# Shaping a minibinder against a DNA primase

The surface this binder covers on a Mucilaginibacter DNA primase is a patch of strands and loops, with a hydrophobic middle and basic and polar side chains around it. The binder is a helical protein of 65 residues.

Target sequence, possibly a single domain: MSSINTNVSSVQINADLVKIVSGYVLLQESRNVLKGNCPFHQDNAASFMVAPAKNIFKCFGCGKEGGPVEFMVLIKNRNITKIQ

Starting binder: RRRKFKSKKVEKLYEKYLRLIQRNGGKAAAKYFDEFAEEAEEIVEDEDELDDIMEEFLDDLFRRN

In silico complex, binder last:
Amino acid sequence: MSSINTNVSSVQINADLVKIVSGYVLLQESRNVLKGNCPFHQDNAASFMVAPAKNIFKCFGCGKEGGPVEFMVLIKNRNITKIQ
Amino acid sequence: RRRKFKSKKVEKLYEKYLRLIQRNGGKAAAKYFDEFAEEAEEIVEDEDELDDIMEEFLDDLFRRN
Repeated sequence: MSSINTNVSSVQINADLVKIVSGYVLLQESRNVLKGNCPFHQDNAASFMVAPAKNIFKCFGCGKEGGPVEFMVLIKNRNITKIQ
Repeated sequence: RRRKFKSKKVEKLYEKYLRLIQRNGGKAAAKYFDEFAEEAEEIVEDEDELDDIMEEFLDDLFRRN
């Protein structure tokens, strides 16, 4: 019998949001922001922005915003559905 | 308002693009951000001043409060 090794995402409240988001969203750097298509709504305009110096994101299309914790909550709900 | 800019030209550019992104919503935000950054870089000679301007711009865009 082996214990289940579940590698839960190592999301920390102060984790590097850019690193986390880059695992789910293709980001392109522009000055002090990163941009990509929002993973939470149908987006073709790169409305999803990450501000690395502030460690926050905001989608200007759907309005979702927050830090690493908020992103992980939102993306995990999406990933759970995908697994099913 | 956070801070006065040293250049009135940059101040007007800043307010223009902030308003454009806020009025037009997310589909235009990435485009307008790039345009602001490019135009501001052409006006502002001091890299430290440009960094401050871009940081302030993101603060206004990313209002969390």

Every structure and outcome here is a computer prediction, with nothing measured in a lab. Each candidate carries mutations in the binder and is compared with the reference, the best design so far.

## Alanine 30 to phenylalanine, phenylalanine 62 to tryptophan

Ala30 touches target Lys35 and Ala46. Phe62, on the third helix, nestles among target Met49, Ala51, Ile56, Phe57, Lys58 and Phe60. How does this candidate stack up against the reference on predicted binding?

Result: Behind it. Trp62 keeps those neighbours, while Phe30 reaches target Ala45 but loses a backbone hydrogen bond with target Lys35. Either larger side chain may crowd the fit.

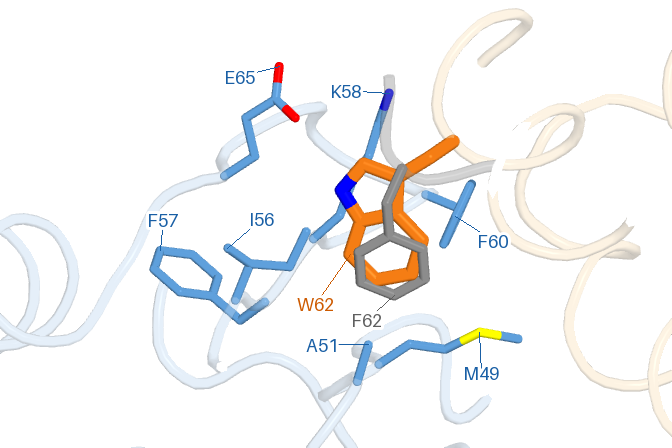
Phenylalanine 62 to tryptophan near target Met49, Ile56 and Phe60, with the old side chain gray, the new one orange and target residues blue. Each close-up shows one of several predicted models, with close polar atoms joined by dashes; the text counts only contacts that most of the models share.

## Methionine 54 to phenylalanine

Met54, on the third helix, lies against target Arg31 and makes a backbone hydrogen bond with target Asn32. Is it correct to expect this candidate to outperform the reference?

Result: Incorrect; predicted binding is on par, so the reference stays. Phe54 loses the bond but still meets target Arg31, whose long side chain apparently suits either hydrophobic partner.

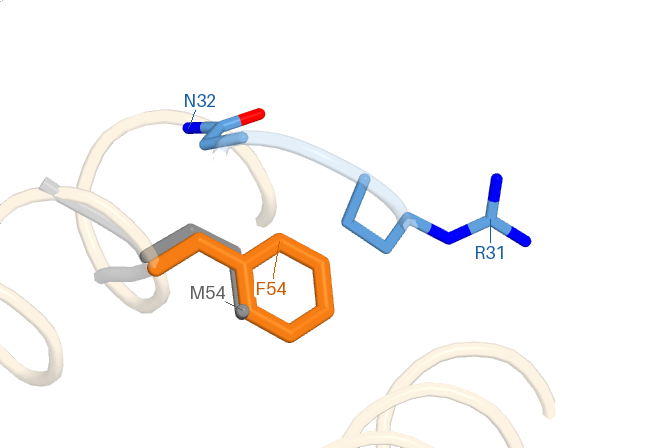
Methionine 54 to phenylalanine beside target Arg31 and Asn32.

## Glycine 25 to aspartate, leucine 61 to phenylalanine

Gly25, in a loop, grazes target Phe60. Leu61 rests on that ring and makes a backbone hydrogen bond with target Lys58. True or false: these mutations strengthen predicted binding.

Result: False; it gets weaker. Asp25 remains peripheral. Phe61 reaches target Met49 but loses its bond, and binder Ala30 loses contacts, suggesting that the ring disturbs the fit.

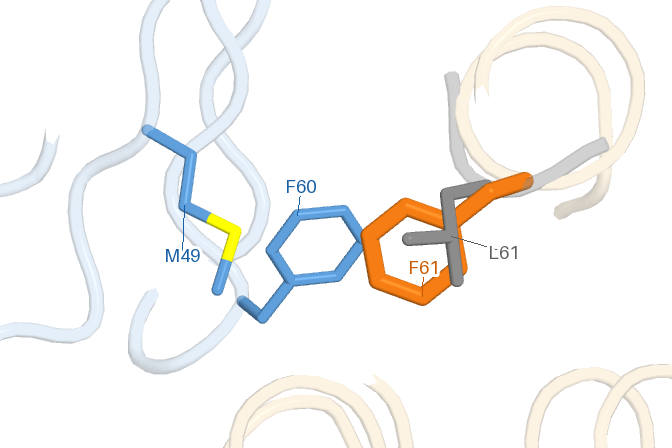
Leucine 61 to phenylalanine beside target Met49 and Phe60.

## Glutamate 41 to tyrosine, methionine 54 to isoleucine, glutamate 55 to tyrosine

Glu41 and Glu55 form salt bridges with target Arg31 and Lys54 respectively, and Met54 contacts target Arg31 and Asn32. Could these mutations weaken the modelled interaction?

Result: Yes, they likely weaken it. Tyr41 still touches target Arg31, Ile54 meets target Asn32, and Tyr55 meets target Asn32 and Ala53. The lost salt bridges may matter, though no mutation is isolated.

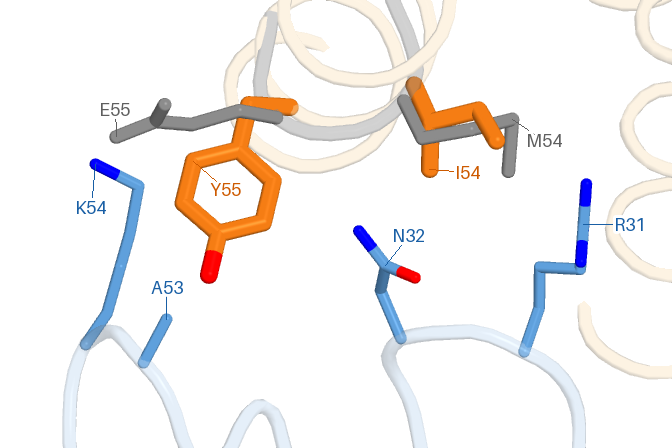
Glutamate 55 to tyrosine and methionine 54 to isoleucine near target Arg31, Asn32, Ala53 and Lys54.

## Phenylalanine 62 to asparagine

Phe62 fills the hollow around target Met49, Ile56 and Phe60. Is this mutation positive, negative or null for predicted affinity?

Result: Negative, most likely. Asn62 makes a backbone hydrogen bond with target Lys58 but gives up all the packing. A small polar group probably leaves this greasy site underfilled.

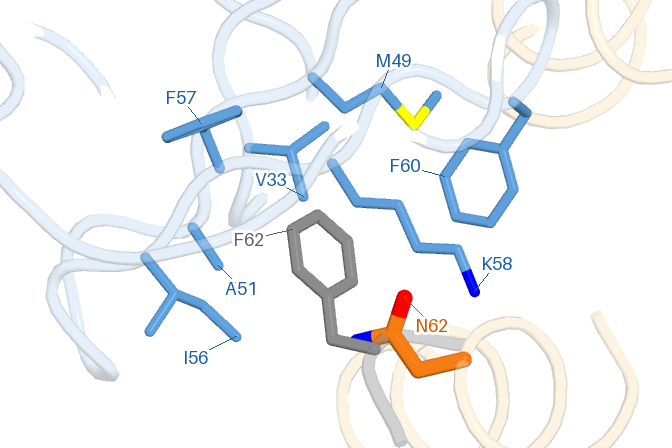
Phenylalanine 62 to asparagine among target Met49, Ala51, Ile56 and Phe60.

## Leucine 61 to phenylalanine

Leu61, which contacts target Lys58 and Phe60, now changes alone. Good idea or bad idea for predicted binding?

Result: Bad idea; it drops. Phe61 again gains target Met49 and loses the backbone bond, while binder Ala30 comes away from target Lys35 and Ala46. The ring alone is enough to hurt, perhaps by wedging the second helix away.

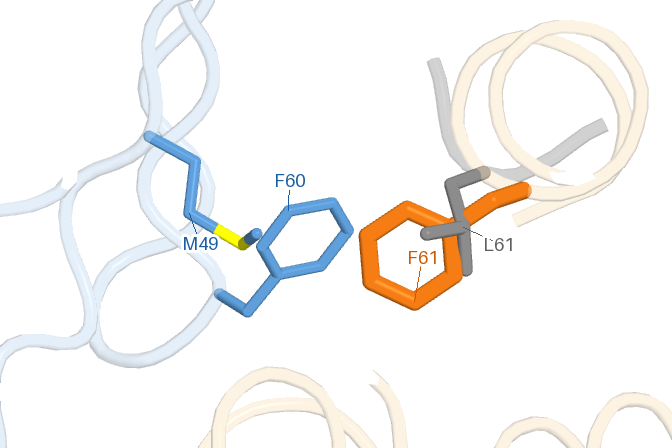
Leucine 61 to phenylalanine, made alone, beside target Met49 and Phe60.

## Aspartate 34 to glutamate, glutamate 41 to glutamine, phenylalanine 62 to tyrosine

Asp34 bonds to target Ser30 and Lys35, Glu41 pairs with target Arg31, and Phe62 occupies the hydrophobic hollow. Where does this candidate stand on predicted binding?

Result: Behind the reference. Glu34 keeps both partners, but Gln41 finds no lasting contact. Tyr62 hydrogen-bonds to the backbone of target Met49, yet stops packing against that residue and target Phe60. The hydroxyl may displace the ring, although the blame cannot be assigned.

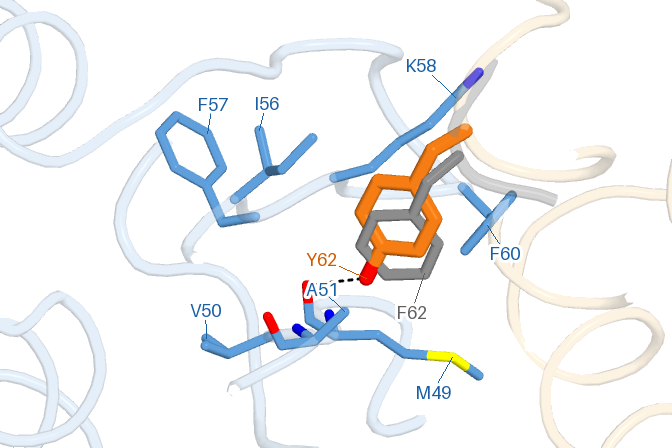
Phenylalanine 62 to tyrosine among target Met49, Ala51, Ile56 and Phe60.

## Leucine 61 to isoleucine

Leu61 leans on target Phe60 and makes a backbone bond with target Lys58. Is it correct to expect isoleucine to outperform it?

Result: Correct; predicted binding improves, and this becomes the reference. Ile61 keeps the same contacts, while binder Asp51 and Glu55 gain hydrogen bonds to target Asn32. The Asp51 bond also appears with Phe61, so it cannot explain the gain alone. Isoleucine's compact shape may simply fit better.

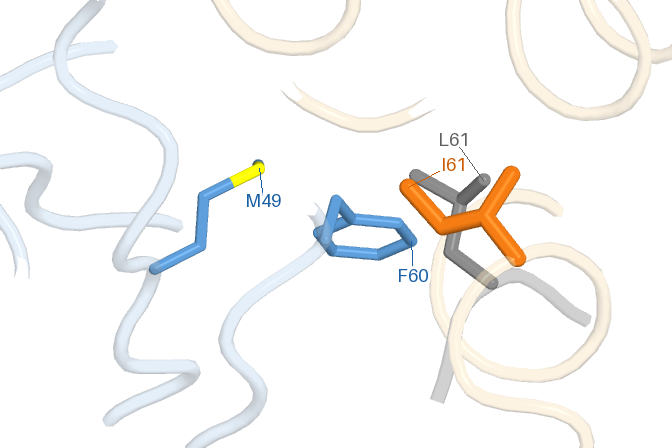
Leucine 61 to isoleucine beside target Met49 and Phe60.

## Isoleucine 21 to tyrosine, glycine 26 to serine, glutamate 55 to asparagine

Ile21, on the first helix, touches target Phe60. Gly26 makes backbone bonds with target Ser47 and Phe60, and Glu55 engages target Asn32 and Lys54. True or false: these mutations strengthen predicted binding.

Result: False; it gets weaker. Tyr21 and Ser26 both contact target Phe60, but the bond to target Ser47 goes. Asn55 holds only target Asn32, making the lost salt bridge one plausible cause.

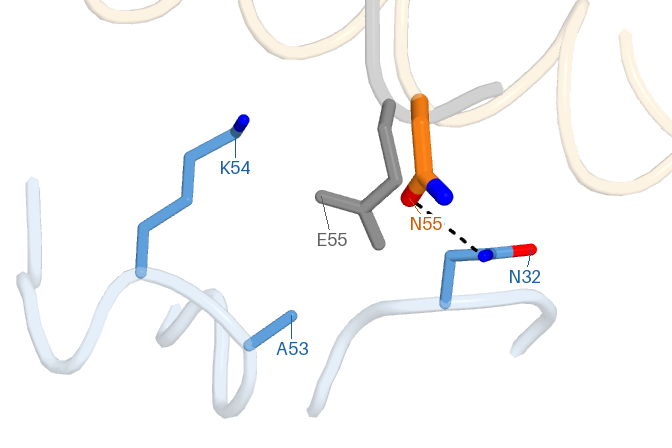
Glutamate 55 to asparagine near target Asn32, Ala53 and Lys54.

## Glycine 26 to valine, alanine 30 to proline, phenylalanine 33 to tyrosine

On the second helix, Gly26 bonds to target Ser47 and Phe60, Ala30 touches target Lys35 and Ala46, and Phe33 covers target Arg31, Val33 and Met49. Could these mutations weaken the modelled interaction?

Result: Unlikely; they should strengthen it, and all three enter the reference. Val26 only brushes target Phe60. Pro30 meets target Ser47, Met49 and Phe60 and makes a backbone bond with target Lys35. Tyr33 keeps its packing and adds a hydrogen bond to the backbone of target Arg31. Either gain could contribute, but neither is isolated.

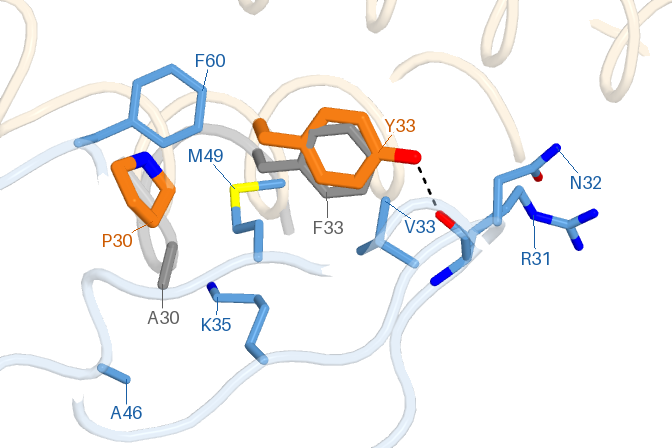
Phenylalanine 33 to tyrosine and alanine 30 to proline near target Arg31, Val33, Lys35, Met49 and Phe60.

## Aspartate 59 to proline

Asp59, on the third helix, forms a salt bridge with target Lys54. Is this mutation positive, negative or null for predicted affinity?

Result: Strongly negative, most likely. Pro59 touches the lysine, but its salt bridge disappears, as does that of binder Glu55. Proline lacks the amide hydrogen needed within a helix, so it probably distorts this segment besides removing a charge.

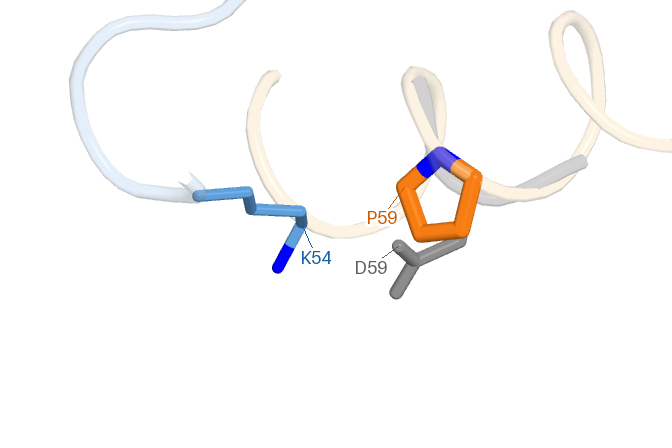
Aspartate 59 to proline beside target Lys54.

## Lysine 31 to glutamate, glutamate 41 to aspartate, aspartate 51 to phenylalanine

Binder Lys31 skims target Lys35, Glu41 pairs with target Arg31, and Asp51 hydrogen-bonds to target Asn32. Good idea or bad idea for predicted binding?

Result: Neither, really; it holds steady, and the reference stays. Glu31 has no lasting contact, Asp41 keeps the salt bridge, and Phe51 lies against target Asn32 with a backbone bond. The ring may stand in for the lost side-chain bond.

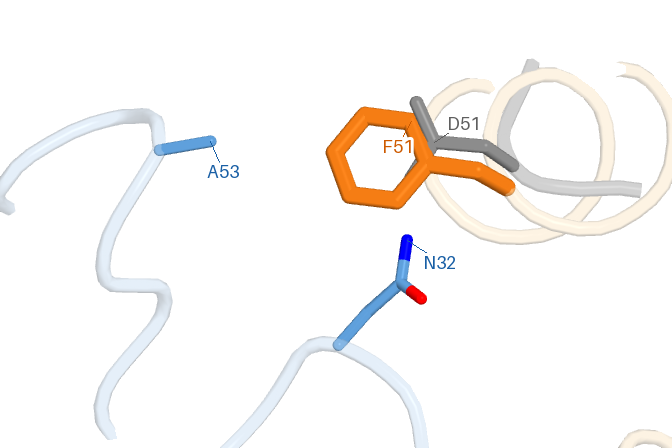
Aspartate 51 to phenylalanine beside target Asn32 and Ala53.

## Leucine 50 to lysine, glutamate 55 to proline, aspartate 59 to glutamate

Leu50 rests against target Arg31, Glu55 engages target Asn32 and Lys54, and Asp59 pairs with the same lysine. How does this candidate compare on predicted binding?

Result: Far behind the reference. Glu59 keeps its salt bridge, but Lys50 and Pro55 largely lose touch, and bonds from binder Tyr33, Glu47 and Asp51 vanish. Another proline within the third helix is a likely cause, though the new lysine may also repel target Arg31.

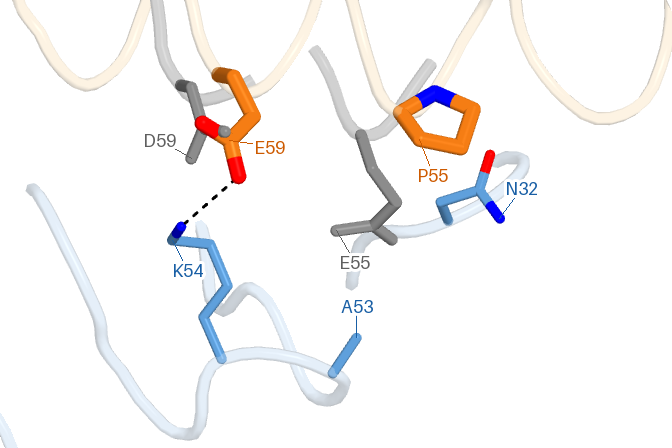
Glutamate 55 to proline and aspartate 59 to glutamate near target Asn32, Ala53 and Lys54.

## Proline 30 to tyrosine

Pro30 contacts target Lys35, Ser47, Met49 and Phe60. Is it correct to expect tyrosine to outperform it?

Result: Incorrect; it is predicted to underperform. Tyr30 touches only target Ala45 and Ser47. Like the earlier phenylalanine, it reaches toward target Ala45, suggesting that the space proline occupies is too tight for an aromatic ring.

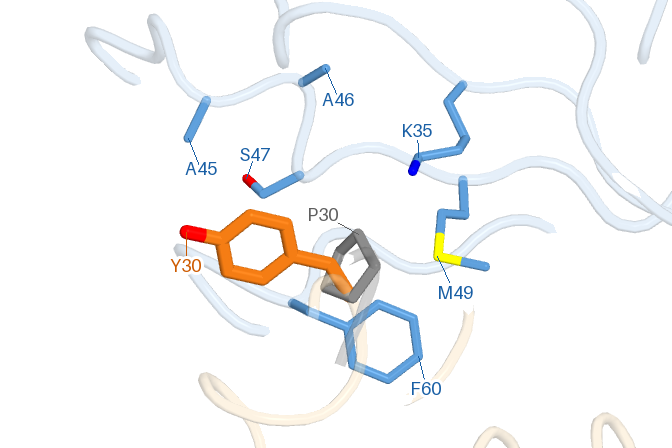
Proline 30 to tyrosine near target Lys35, Ala45, Ser47, Met49 and Phe60.

## Aspartate 51 to alanine

Asp51, on the third helix, hydrogen-bonds to target Asn32. True or false: this mutation strengthens predicted binding.

Result: False; it gets weaker. Ala51 hardly reaches the asparagine, and binder Met54, Glu55 and Leu58 lose it too. Since the Phe51 candidate holds level, this position may need enough reach to engage target Asn32 more than it needs a charge.

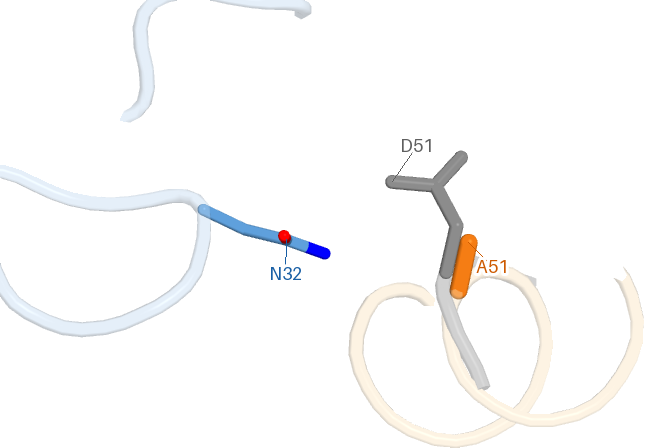
Aspartate 51 to alanine beside target Asn32.

## Glutamate 41 to glutamine

Glu41, on the second helix, lies against target Arg31 and forms a salt bridge with it. Could this mutation weaken the modelled interaction?

Result: Unlikely; it should stay similar, and the reference stays. Gln41 hydrogen-bonds to the arginine instead. The charge seems dispensable here, perhaps because binder Glu47 also pairs with that residue.

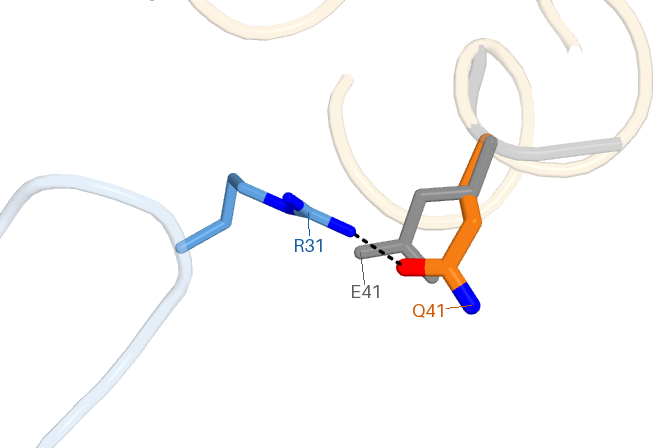
Glutamate 41 to glutamine beside target Arg31.

## Arginine 2 to proline, leucine 58 to isoleucine

Arg2, in a loop, has no lasting target contact. Leu58 sits against target Asn32, Val33 and Lys54. Are these mutations positive, negative or null for predicted affinity?

Result: Positive, most likely, and both are kept. Pro2 stays clear of the target and Ile58 has the same partners, so the contacts do not explain the gain.

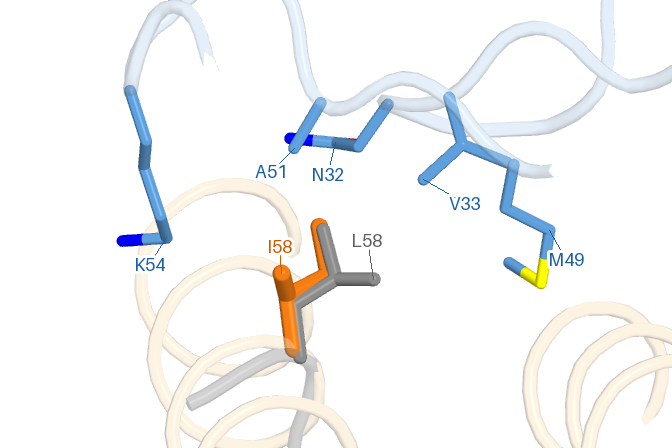
Leucine 58 to isoleucine near target Asn32, Val33 and Lys54.

## What this target wants from a binder

The best design carries Pro2, Val26, Pro30, Tyr33, Ile58 and Ile61. It is predicted to bind far better than the start, with a confidently modelled interface.

Final binder: RPRKFKSKKVEKLYEKYLRLIQRNGVKAAPKYYDEFAEEAEEIVEDEDELDDIMEEFIDDIFRRN

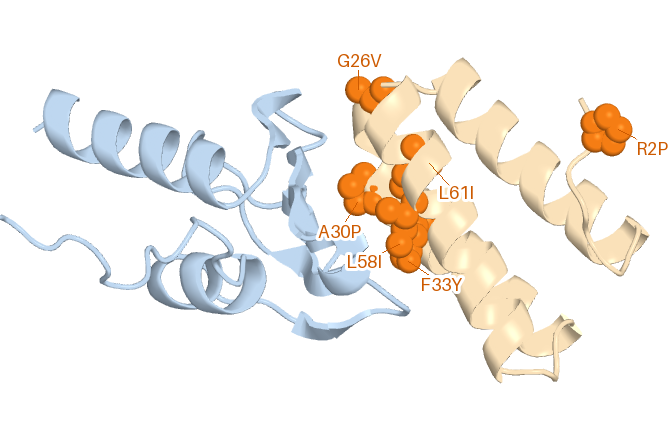
The final complex, with the target pale blue, the binder pale orange and side chains that differ from the start as orange spheres.

The predictions favor a snug hydrophobic centre: binder Phe62 in the hollow around target Met49 and Ile56, Ile61 on target Phe60, and a compact residue such as proline at binder position 30. Binder Tyr33 and Ile58 cover target Val33, though each arrives with other mutations.

Around that centre, they favor acids at binder positions 55 and 59 facing target Lys54, and a side chain at 51 that reaches target Asn32. Binder Asp34 pairs with target Lys35, but its importance is never tested alone. Near target Arg31 there is latitude, with glutamine tolerated at binder position 41 and phenylalanine at 54.

The predictions argue against aromatic rings at binder positions 30 and 61, a small polar residue at 62, alanine at 51 and, most strongly, proline within the third helix.